Our target is YbeY from Bacteroidales, an endoribonuclease of a family that helps bacteria mature their ribosomal RNA. The site we are looking at spans several strands and the neighbouring helices and loops, and it mixes hydrophobic, polar and charged side chains.

Here is the target's sequence: MIRFEVIDATFNLRRKIAIKNWINEIILRKNRKTGSVNYLFASDPYVLNVNRQFLGHDYYTDIITFDTSDYESPGAVNCQSDRLSADIVISLDTVLANSESYGSTFSNELYRVMAHGILHLLGYDDHSESDIVEMRKAEDEALGLLQHFGLGDDQCYIPSSPLTTNR

And here is the 65-residue minibinder we start from: MSLPEEDVEELKSYLLEAEALGFPYLEAFTVESRSGREYAVLLMLQRRRVYVRDEEGNMYVLRVD

In silico complex, binder last:
Amino acid sequence: MIRFEVIDATFNLRRKIAIKNWINEIILRKNRKTGSVNYLFASDPYVLNVNRQFLGHDYYTDIITFDTSDYESPGAVNCQSDRLSADIVISLDTVLANSESYGSTFSNELYRVMAHGILHLLGYDDHSESDIVEMRKAEDEALGLLQHFGLGDDQCYIPSSPLTTNR
Amino acid sequence: MSLPEEDVEELKSYLLEAEALGFPYLEAFTVESRSGREYAVLLMLQRRRVYVRDEEGNMYVLRVD
Repeated sequence: MIRFEVIDATFNLRRKIAIKNWINEIILRKNRKTGSVNYLFASDPYVLNVNRQFLGHDYYTDIITFDTSDYESPGAVNCQSDRLSADIVISLDTVLANSESYGSTFSNELYRVMAHGILHLLGYDDHSESDIVEMRKAEDEALGLLQHFGLGDDQCYIPSSPLTTNR
Repeated sequence: MSLPEEDVEELKSYLLEAEALGFPYLEAFTVESRSGREYAVLLMLQRRRVYVRDEEGNMYVLRVD
């Protein structure tokens, strides 16, 4: 099951069913099944606090991923380990800043970051130069799937107020 | 490599307190338990999960039913 939550931001994600089907397809193509995947869209202050307090990192980041696959069935040891489960925290403010820096749309950058989190959980990495190349190829493949779900031509969110932090 | 049982109960209580106070979905902090161990804690309130990292870097997930 794939879920979307918003905290400390004015954000209204569109096309949720299509996006869930898209994420599920990325997982299926890697011979895994979807367990419980939760996307939390948050502001920079919340994501920075998680980075600082929980991970010991003192920098802004666009995404933090928590692999929860082993905890999907407490005490079950086991054999449904082919299910991918995670909690994925995304900073909307950092995604917006990055999209502007790269010259891409907010929606395209958000899709890329969402796929990136899933690919990390699937075993892709970005430590070495060859790992980075493989990750980029997998991201491009995932983004290429968007059109099969009627995504990629639309804003992924309903524009309203500017994305803002706590004031 | 398991959490002490007394610490498990204490760590779960942070989620219950945050729920009672109406905290946001996601809260992160560090704490010293009554047993003197230091933990990094992440509360996922709508999932009723407590993520815990101990001083050695081990990760735990606690369910609060």

Nothing here is measured in a lab: the structures are predicted, and each effect is judged from the computed interface. Every variant is a set of one or more binder mutations made on the best design so far, which I'll call the working design.

We begin with E27Q, which is expected to leave affinity about where it is. It removes a negative charge from the binder's first strand while keeping the side chain's shape. Neither version settles reliably on the target, so we have no contacts to compare, and we keep the starting design.

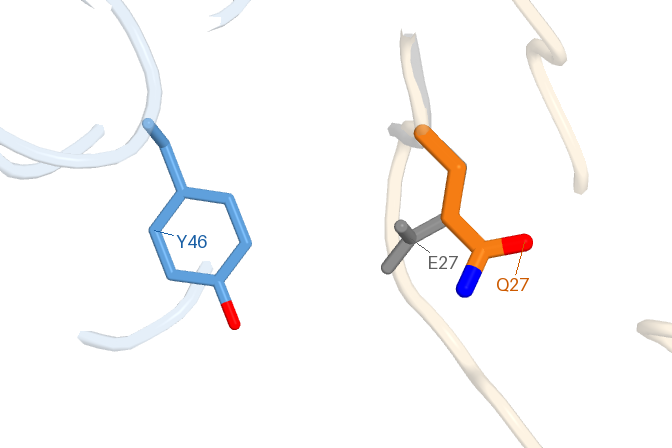
E27Q is shown with target Tyr46, the old side chain in gray, the new one in orange and the target's residues in blue. Each close-up shows one of several predicted models, with close polar atoms joined by dashes; only those that persist from model to model count as bonds in the text.

Next comes A28T/L42M/V52L, which underperforms in silico. It puts a branched side chain in the first strand, a more flexible one in the second and a longer one in the third. With the binding arrangement still uncertain, contacts can't explain the loss, and we drop all three.

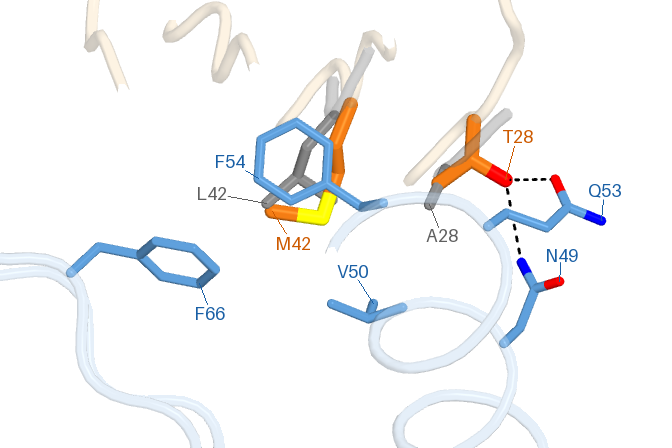
L42M and A28T are shown with target Asn49, Val50, Gln53, Phe54 and Phe66.

Y25P is expected to enhance affinity greatly. The binder now takes up a well-defined position, with Pro25, in a loop just before its first strand, resting against target Ile7. Proline restricts the backbone and offers a compact nonpolar ring, so it may both shape the loop and fit this spot better than tyrosine. This becomes our working design.

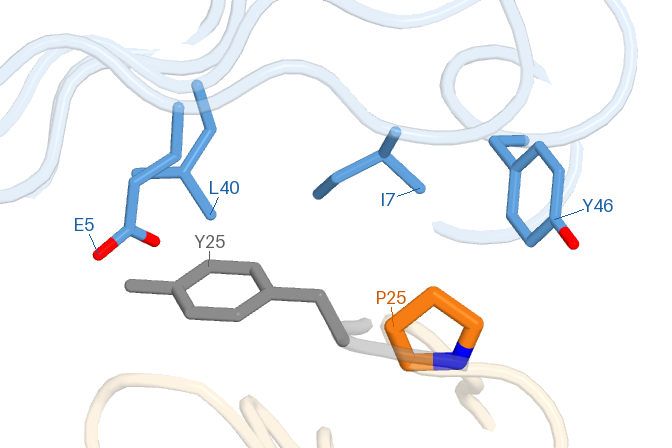
Here is Y25P with target Glu5, Ile7, Leu40 and Tyr46.

P25A/R49L/R53V underperforms badly in silico. In the working design, besides the proline's contact with target Ile7, binder Arg49 forms salt bridges with target Glu72 and Asp87. Binder Arg53, also in the third strand, lies against target Phe54 and hydrogen-bonds to its backbone. Leucine and valine can't supply those polar interactions, and the complex becomes uncertain again. We discard the variant without knowing which mutation costs most.

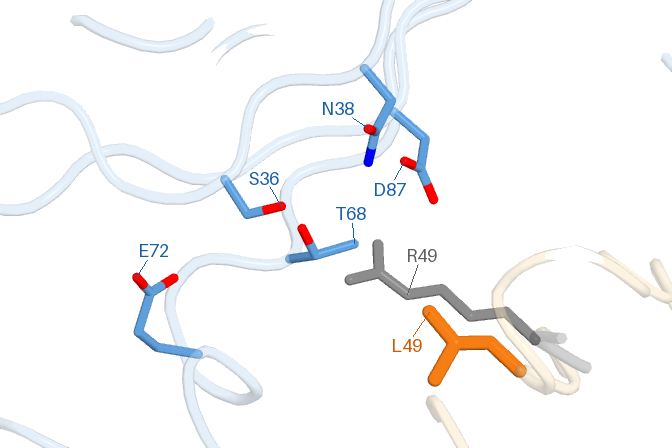
R49L appears with target Asn38, Thr68, Glu72 and Asp87.

With T30I, the design outperforms its parent in silico, and we carry the mutation forward. Threonine and isoleucine at this first-strand position both just graze target Gln53, so the contacts don't explain the gain. Isoleucine keeps the branching that suits a strand and adds hydrophobic surface, which might help the binder's own fold.

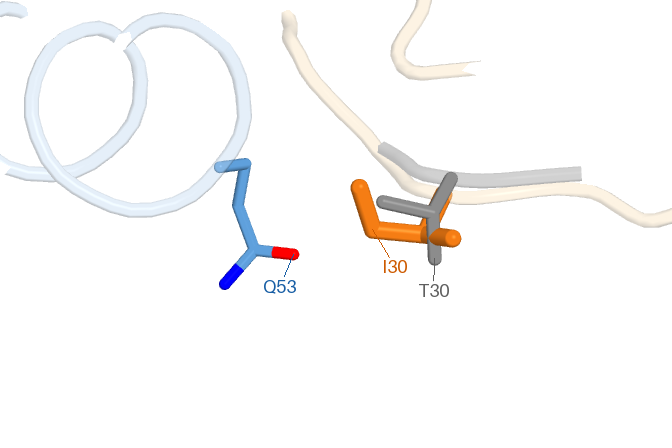
T30I is drawn beside target Gln53.

P25F is expected to reduce affinity sharply. Phenylalanine still meets target Ile7, so simply touching that residue isn't enough. Both aromatic residues we have seen in this loop position fare much worse than proline, which suggests that its small size or its backbone constraint is what counts. Pro25 stays.

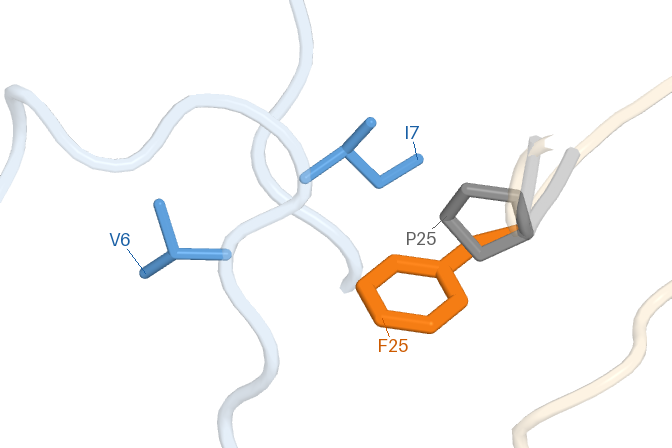
This view shows P25F with target Val6 and Ile7.

Now L42Y, which underperforms in silico by a wide margin. Binder Leu42 reaches from the second strand into a hydrophobic patch formed by target Val50, Phe54 and Phe66. With tyrosine there, the binder has no dependable placement. A larger, rigid ring tipped with a hydroxyl probably fits poorly among those nonpolar side chains, so we keep leucine.

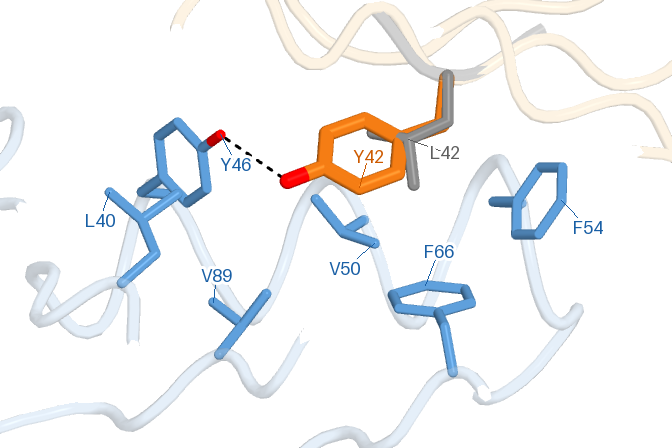
L42Y is shown among target Leu40, Tyr46, Val50, Phe54, Phe66 and Val89.

For L26M, the expectation is greatly reduced affinity. Binder Leu26, in the first strand, sits against target Ile7, Tyr46 and Val50. Methionine keeps those neighbours and also reaches target Val89, so a longer list of contacts need not mean a better design. Perhaps branched leucine fills the space more snugly, or the flexible methionine costs more to hold still. Leucine remains.

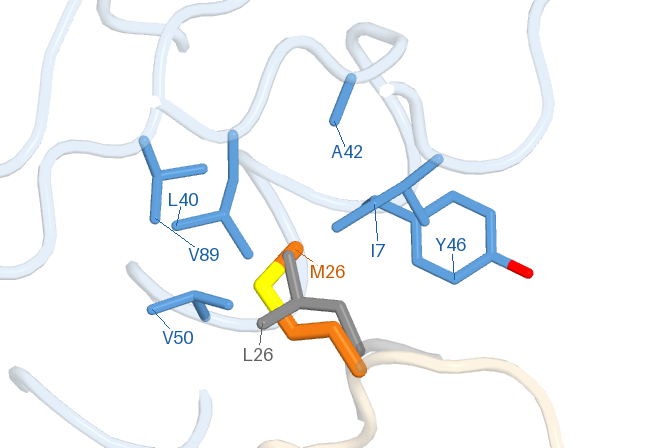
L26M appears with target Ile7, Tyr46, Val50 and Val89.

L62D performs about the same as the working design in silico. The leucine, in a binder loop, has no consistent partner on the target, and aspartate only brushes target Tyr71. A position this peripheral can apparently take a big change in chemistry, but we gain nothing and don't adopt it.

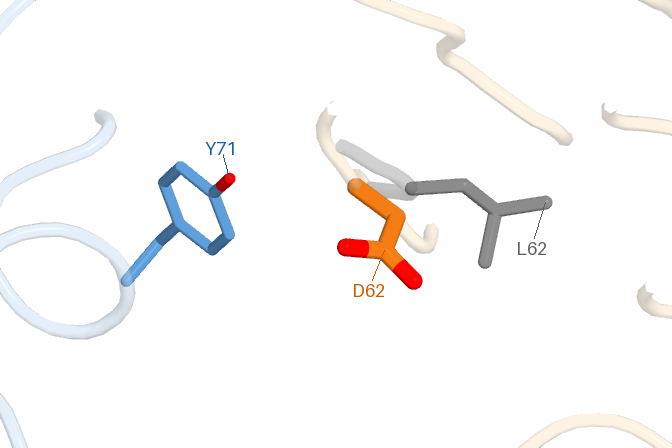
Here is L62D beside target Tyr71.

R49T is expected to reduce affinity substantially. The third strand loses its salt bridges to target Glu72 and Asp87, and the short, neutral threonine makes no lasting contact in their place. Binder Arg47 picks up a salt bridge to target Asp87 and a hydrogen bond to target Ser36, but that evidently doesn't compensate. These acids seem best served by a long, positive side chain at position 49, and we retain it.

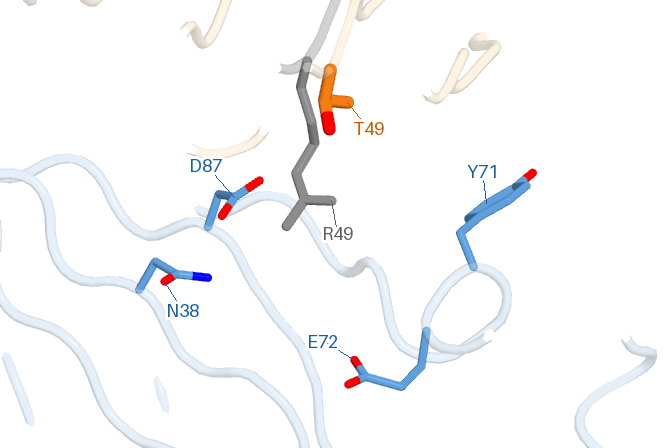
R49T is drawn with target Asn38, Tyr71, Glu72 and Asp87.

A28L/Y51H/L62F strongly underperforms in silico. Beforehand, binder Ala28 makes a backbone hydrogen bond to target Asn49 and tucks against that residue and target Gln53. Binder Tyr51, in the third strand, lays its ring against target Phe54 and Phe66 and hydrogen-bonds to target Asp87, while binder Leu62 has no regular contact. The variant can't be placed with confidence. Leucine may crowd the first strand, or histidine may fall short of tyrosine's reach, but we can't separate the effects and keep none of the three.

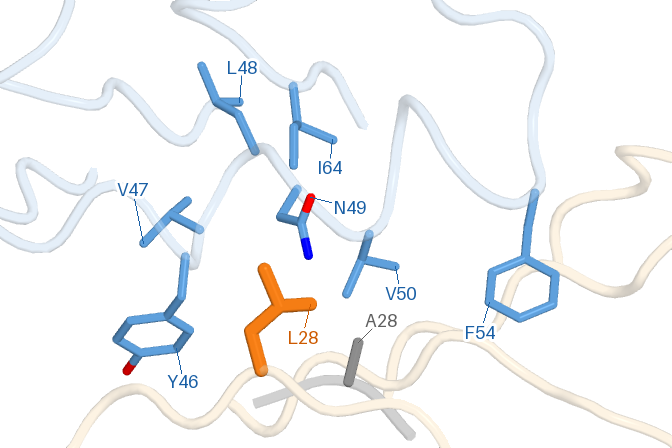
A28L is shown with nearby target residues, including Tyr46, Asn49, Val50 and Phe54.

Then V41F, where affinity is expected to be much reduced. Old and new side chains at this second-strand position have only glancing contact with target Phe54, so the interface offers no clear explanation. The bulky ring may disturb the binder's own packing. We stay with valine.

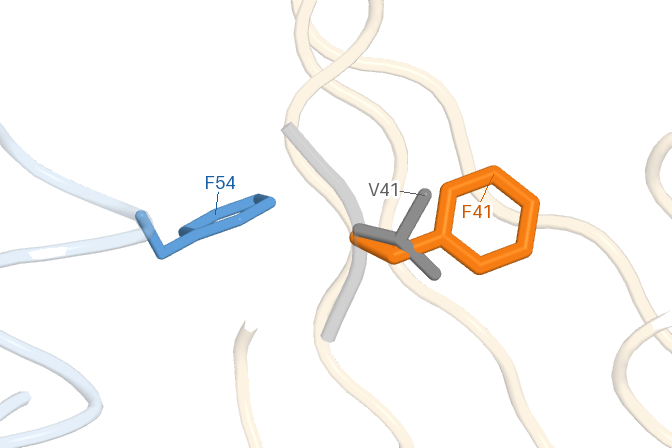
This view shows V41F and target Phe54.

M59I outperforms the working design in silico and takes its place. Either residue, in the fourth strand, presses against target Phe54, while elsewhere binder Ala28 loses its packing against target Asn49. Neither observation accounts for a gain. One possibility is that isoleucine, stiffer and well suited to a strand, presents a steadier surface to the aromatic ring.

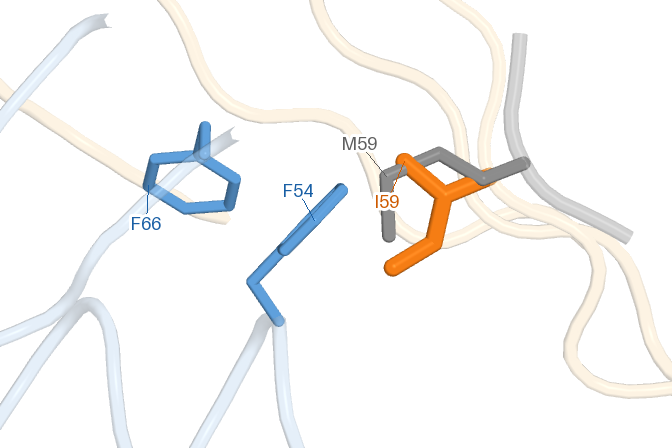
M59I appears with target Phe54 and Phe66.

P24I/V41T/I59L is expected to reduce affinity a great deal. In the working design, the binder's loop residue Pro24 skims target Tyr46 and its Val41 skims target Phe54, which binder Ile59 contacts more fully. After the mutations, no reliable complex emerges. A looser loop, a more polar second strand or a differently branched residue at 59 could each contribute, and we set the variant aside.

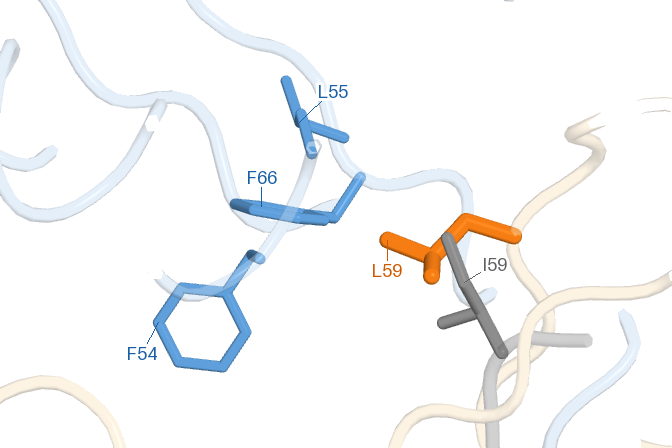
Here is I59L with target Phe54, Leu55 and Phe66.

R47H/R53K/I59L underperforms severely in silico. Binder Arg47, in a loop, lies along target Arg3, Glu5 and Asn38, with a salt bridge to the glutamate and a hydrogen bond to the asparagine, despite the nearby positive charge. Histidine is shorter and mostly neutral, and lysine may not reproduce binder Arg53's hold on target Phe54. The binder's placement becomes uncertain, and we reject the set. I59L has now appeared in two poor variants, but never alone, so we can't assign it the blame.

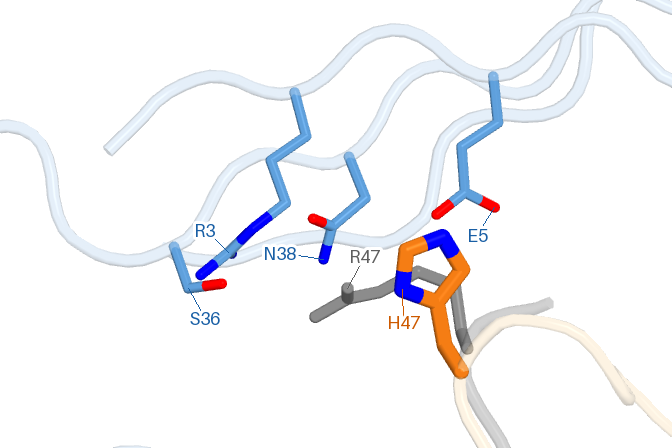
R47H is laid onto the earlier design's pose, with target Arg3, Glu5, Ser36 and Asn38.

E27Q/Q46R/V61L is expected to enhance affinity, and all three mutations enter the working design. Binder Gln27, like the glutamate before it, only grazes target Asn49. In the binder's loop, Arg46 keeps glutamine's contact with target Glu5 and brings a complementary charge. In its fourth strand, Leu61 keeps valine's contact with target Tyr71 and extends to target Thr68. Meanwhile, binder Ala28 stops packing against target Gln53. Charge matching and longer reach are plausible contributors, but neither is isolated, and E27Q was neutral only in an earlier design with no settled placement.

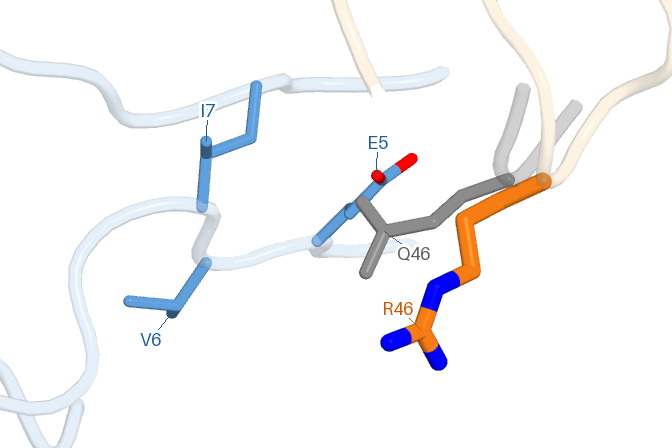
Q46R is drawn with target Glu5, Val6 and Ile7.

In silico, R46G underperforms heavily. Glycine has no side chain to lay against target Glu5, and that contact disappears. It also removes a positive charge and probably loosens the loop that carries binder Arg47. Since glutamine held the same contact earlier, the loss may involve more than charge. We keep Arg46.

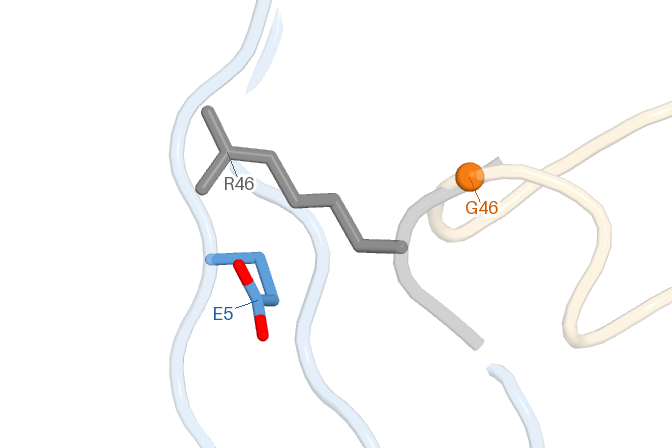
R46G is shown beside target Glu5.

A40Y is expected to reduce affinity. Alanine and tyrosine at this second-strand position both touch target Phe54, but in the variant, binder Tyr51 no longer packs against target Asp87. The extra bulk may nudge the sheet away from its preferred fit, so alanine stays.

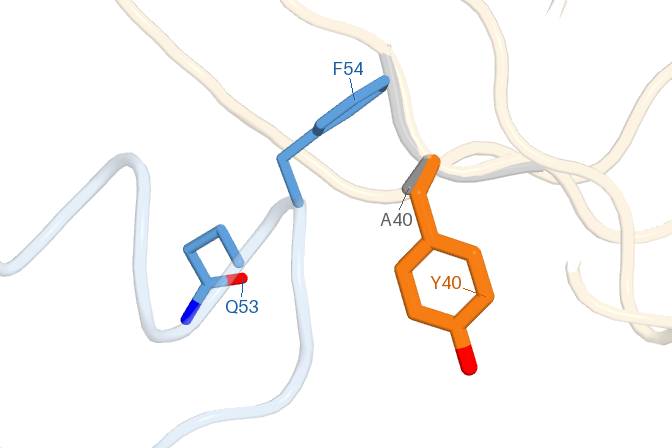
This view shows A40Y with target Gln53 and Phe54.

R49M underperforms in silico. Methionine settles against target Tyr71 but gives up the salt bridges to target Glu72 and Asp87. Other binder arginines form new ones: Arg46 with target Glu5, Arg47 with target Asp87, and Arg63 with target Glu72. Along the way, binder Arg47 loses its packing against target Arg3, and binder Arg63 its hydrogen bond to the backbone of target Tyr71. The new interactions may explain why the loss is milder than with threonine, although the working design has changed since then. Arg49 stays.

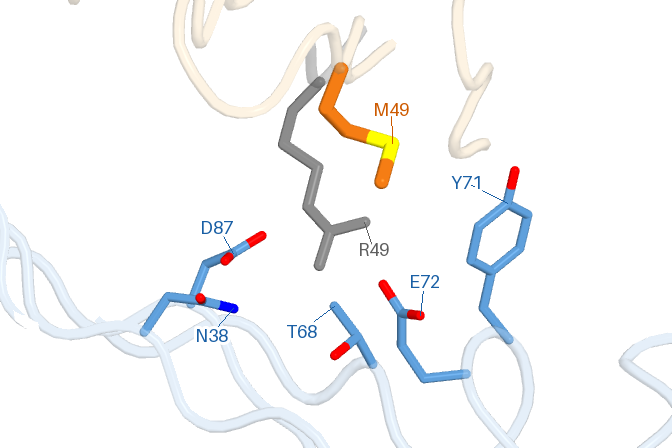
R49M appears with target Asn38, Thr68, Tyr71, Glu72 and Asp87.

The best design overall therefore carries Y25P/E27Q/T30I/Q46R/M59I/V61L. It far outperforms the starting design in silico, and its interface is predicted with confidence.

Its sequence is: MSLPEEDVEELKSYLLEAEALGFPPLQAFIVESRSGREYAVLLMLRRRRVYVRDEEGNIYLLRVD

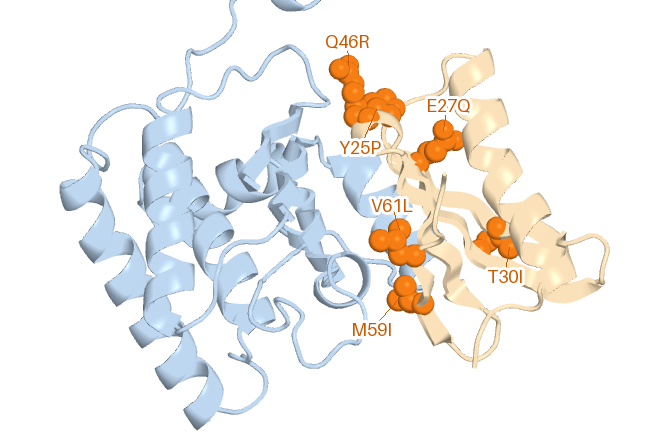
The whole final complex shows the target in pale blue and the binder in pale orange, with side chains that differ from the start as orange spheres.

So what does this target want from a binder? The predictions favor a closely fitted hydrophobic centre. Binder Leu42 meets target Val50, Phe54 and Phe66, and binder Ala40, Tyr51, Arg53 and Ile59 gather around that same Phe54. Next door, compact Pro25 and branched Leu26 on the binder cover target Ile7, the proline being the mutation with the largest predicted gain. Binder Met44 against target Leu40 and Phe66, binder Leu61 against target Thr68 and Tyr71, and the backbone hydrogen bond from binder Ala28 to target Asn49 extend the surface, though none is tested alone.

Around that centre, the predictions favor long, positive or hydrogen-bonding side chains facing the target's acids. The clearest case is binder Arg49 with target Glu72 and Asp87, supported by binder Tyr51 at that aspartate and by the binder's Arg46 and Arg47 near target Glu5 and Asn38. They argue against aromatic residues at binder positions 25, 40, 41 and 42, methionine at 26, glycine at 46, and giving up the charge at 49.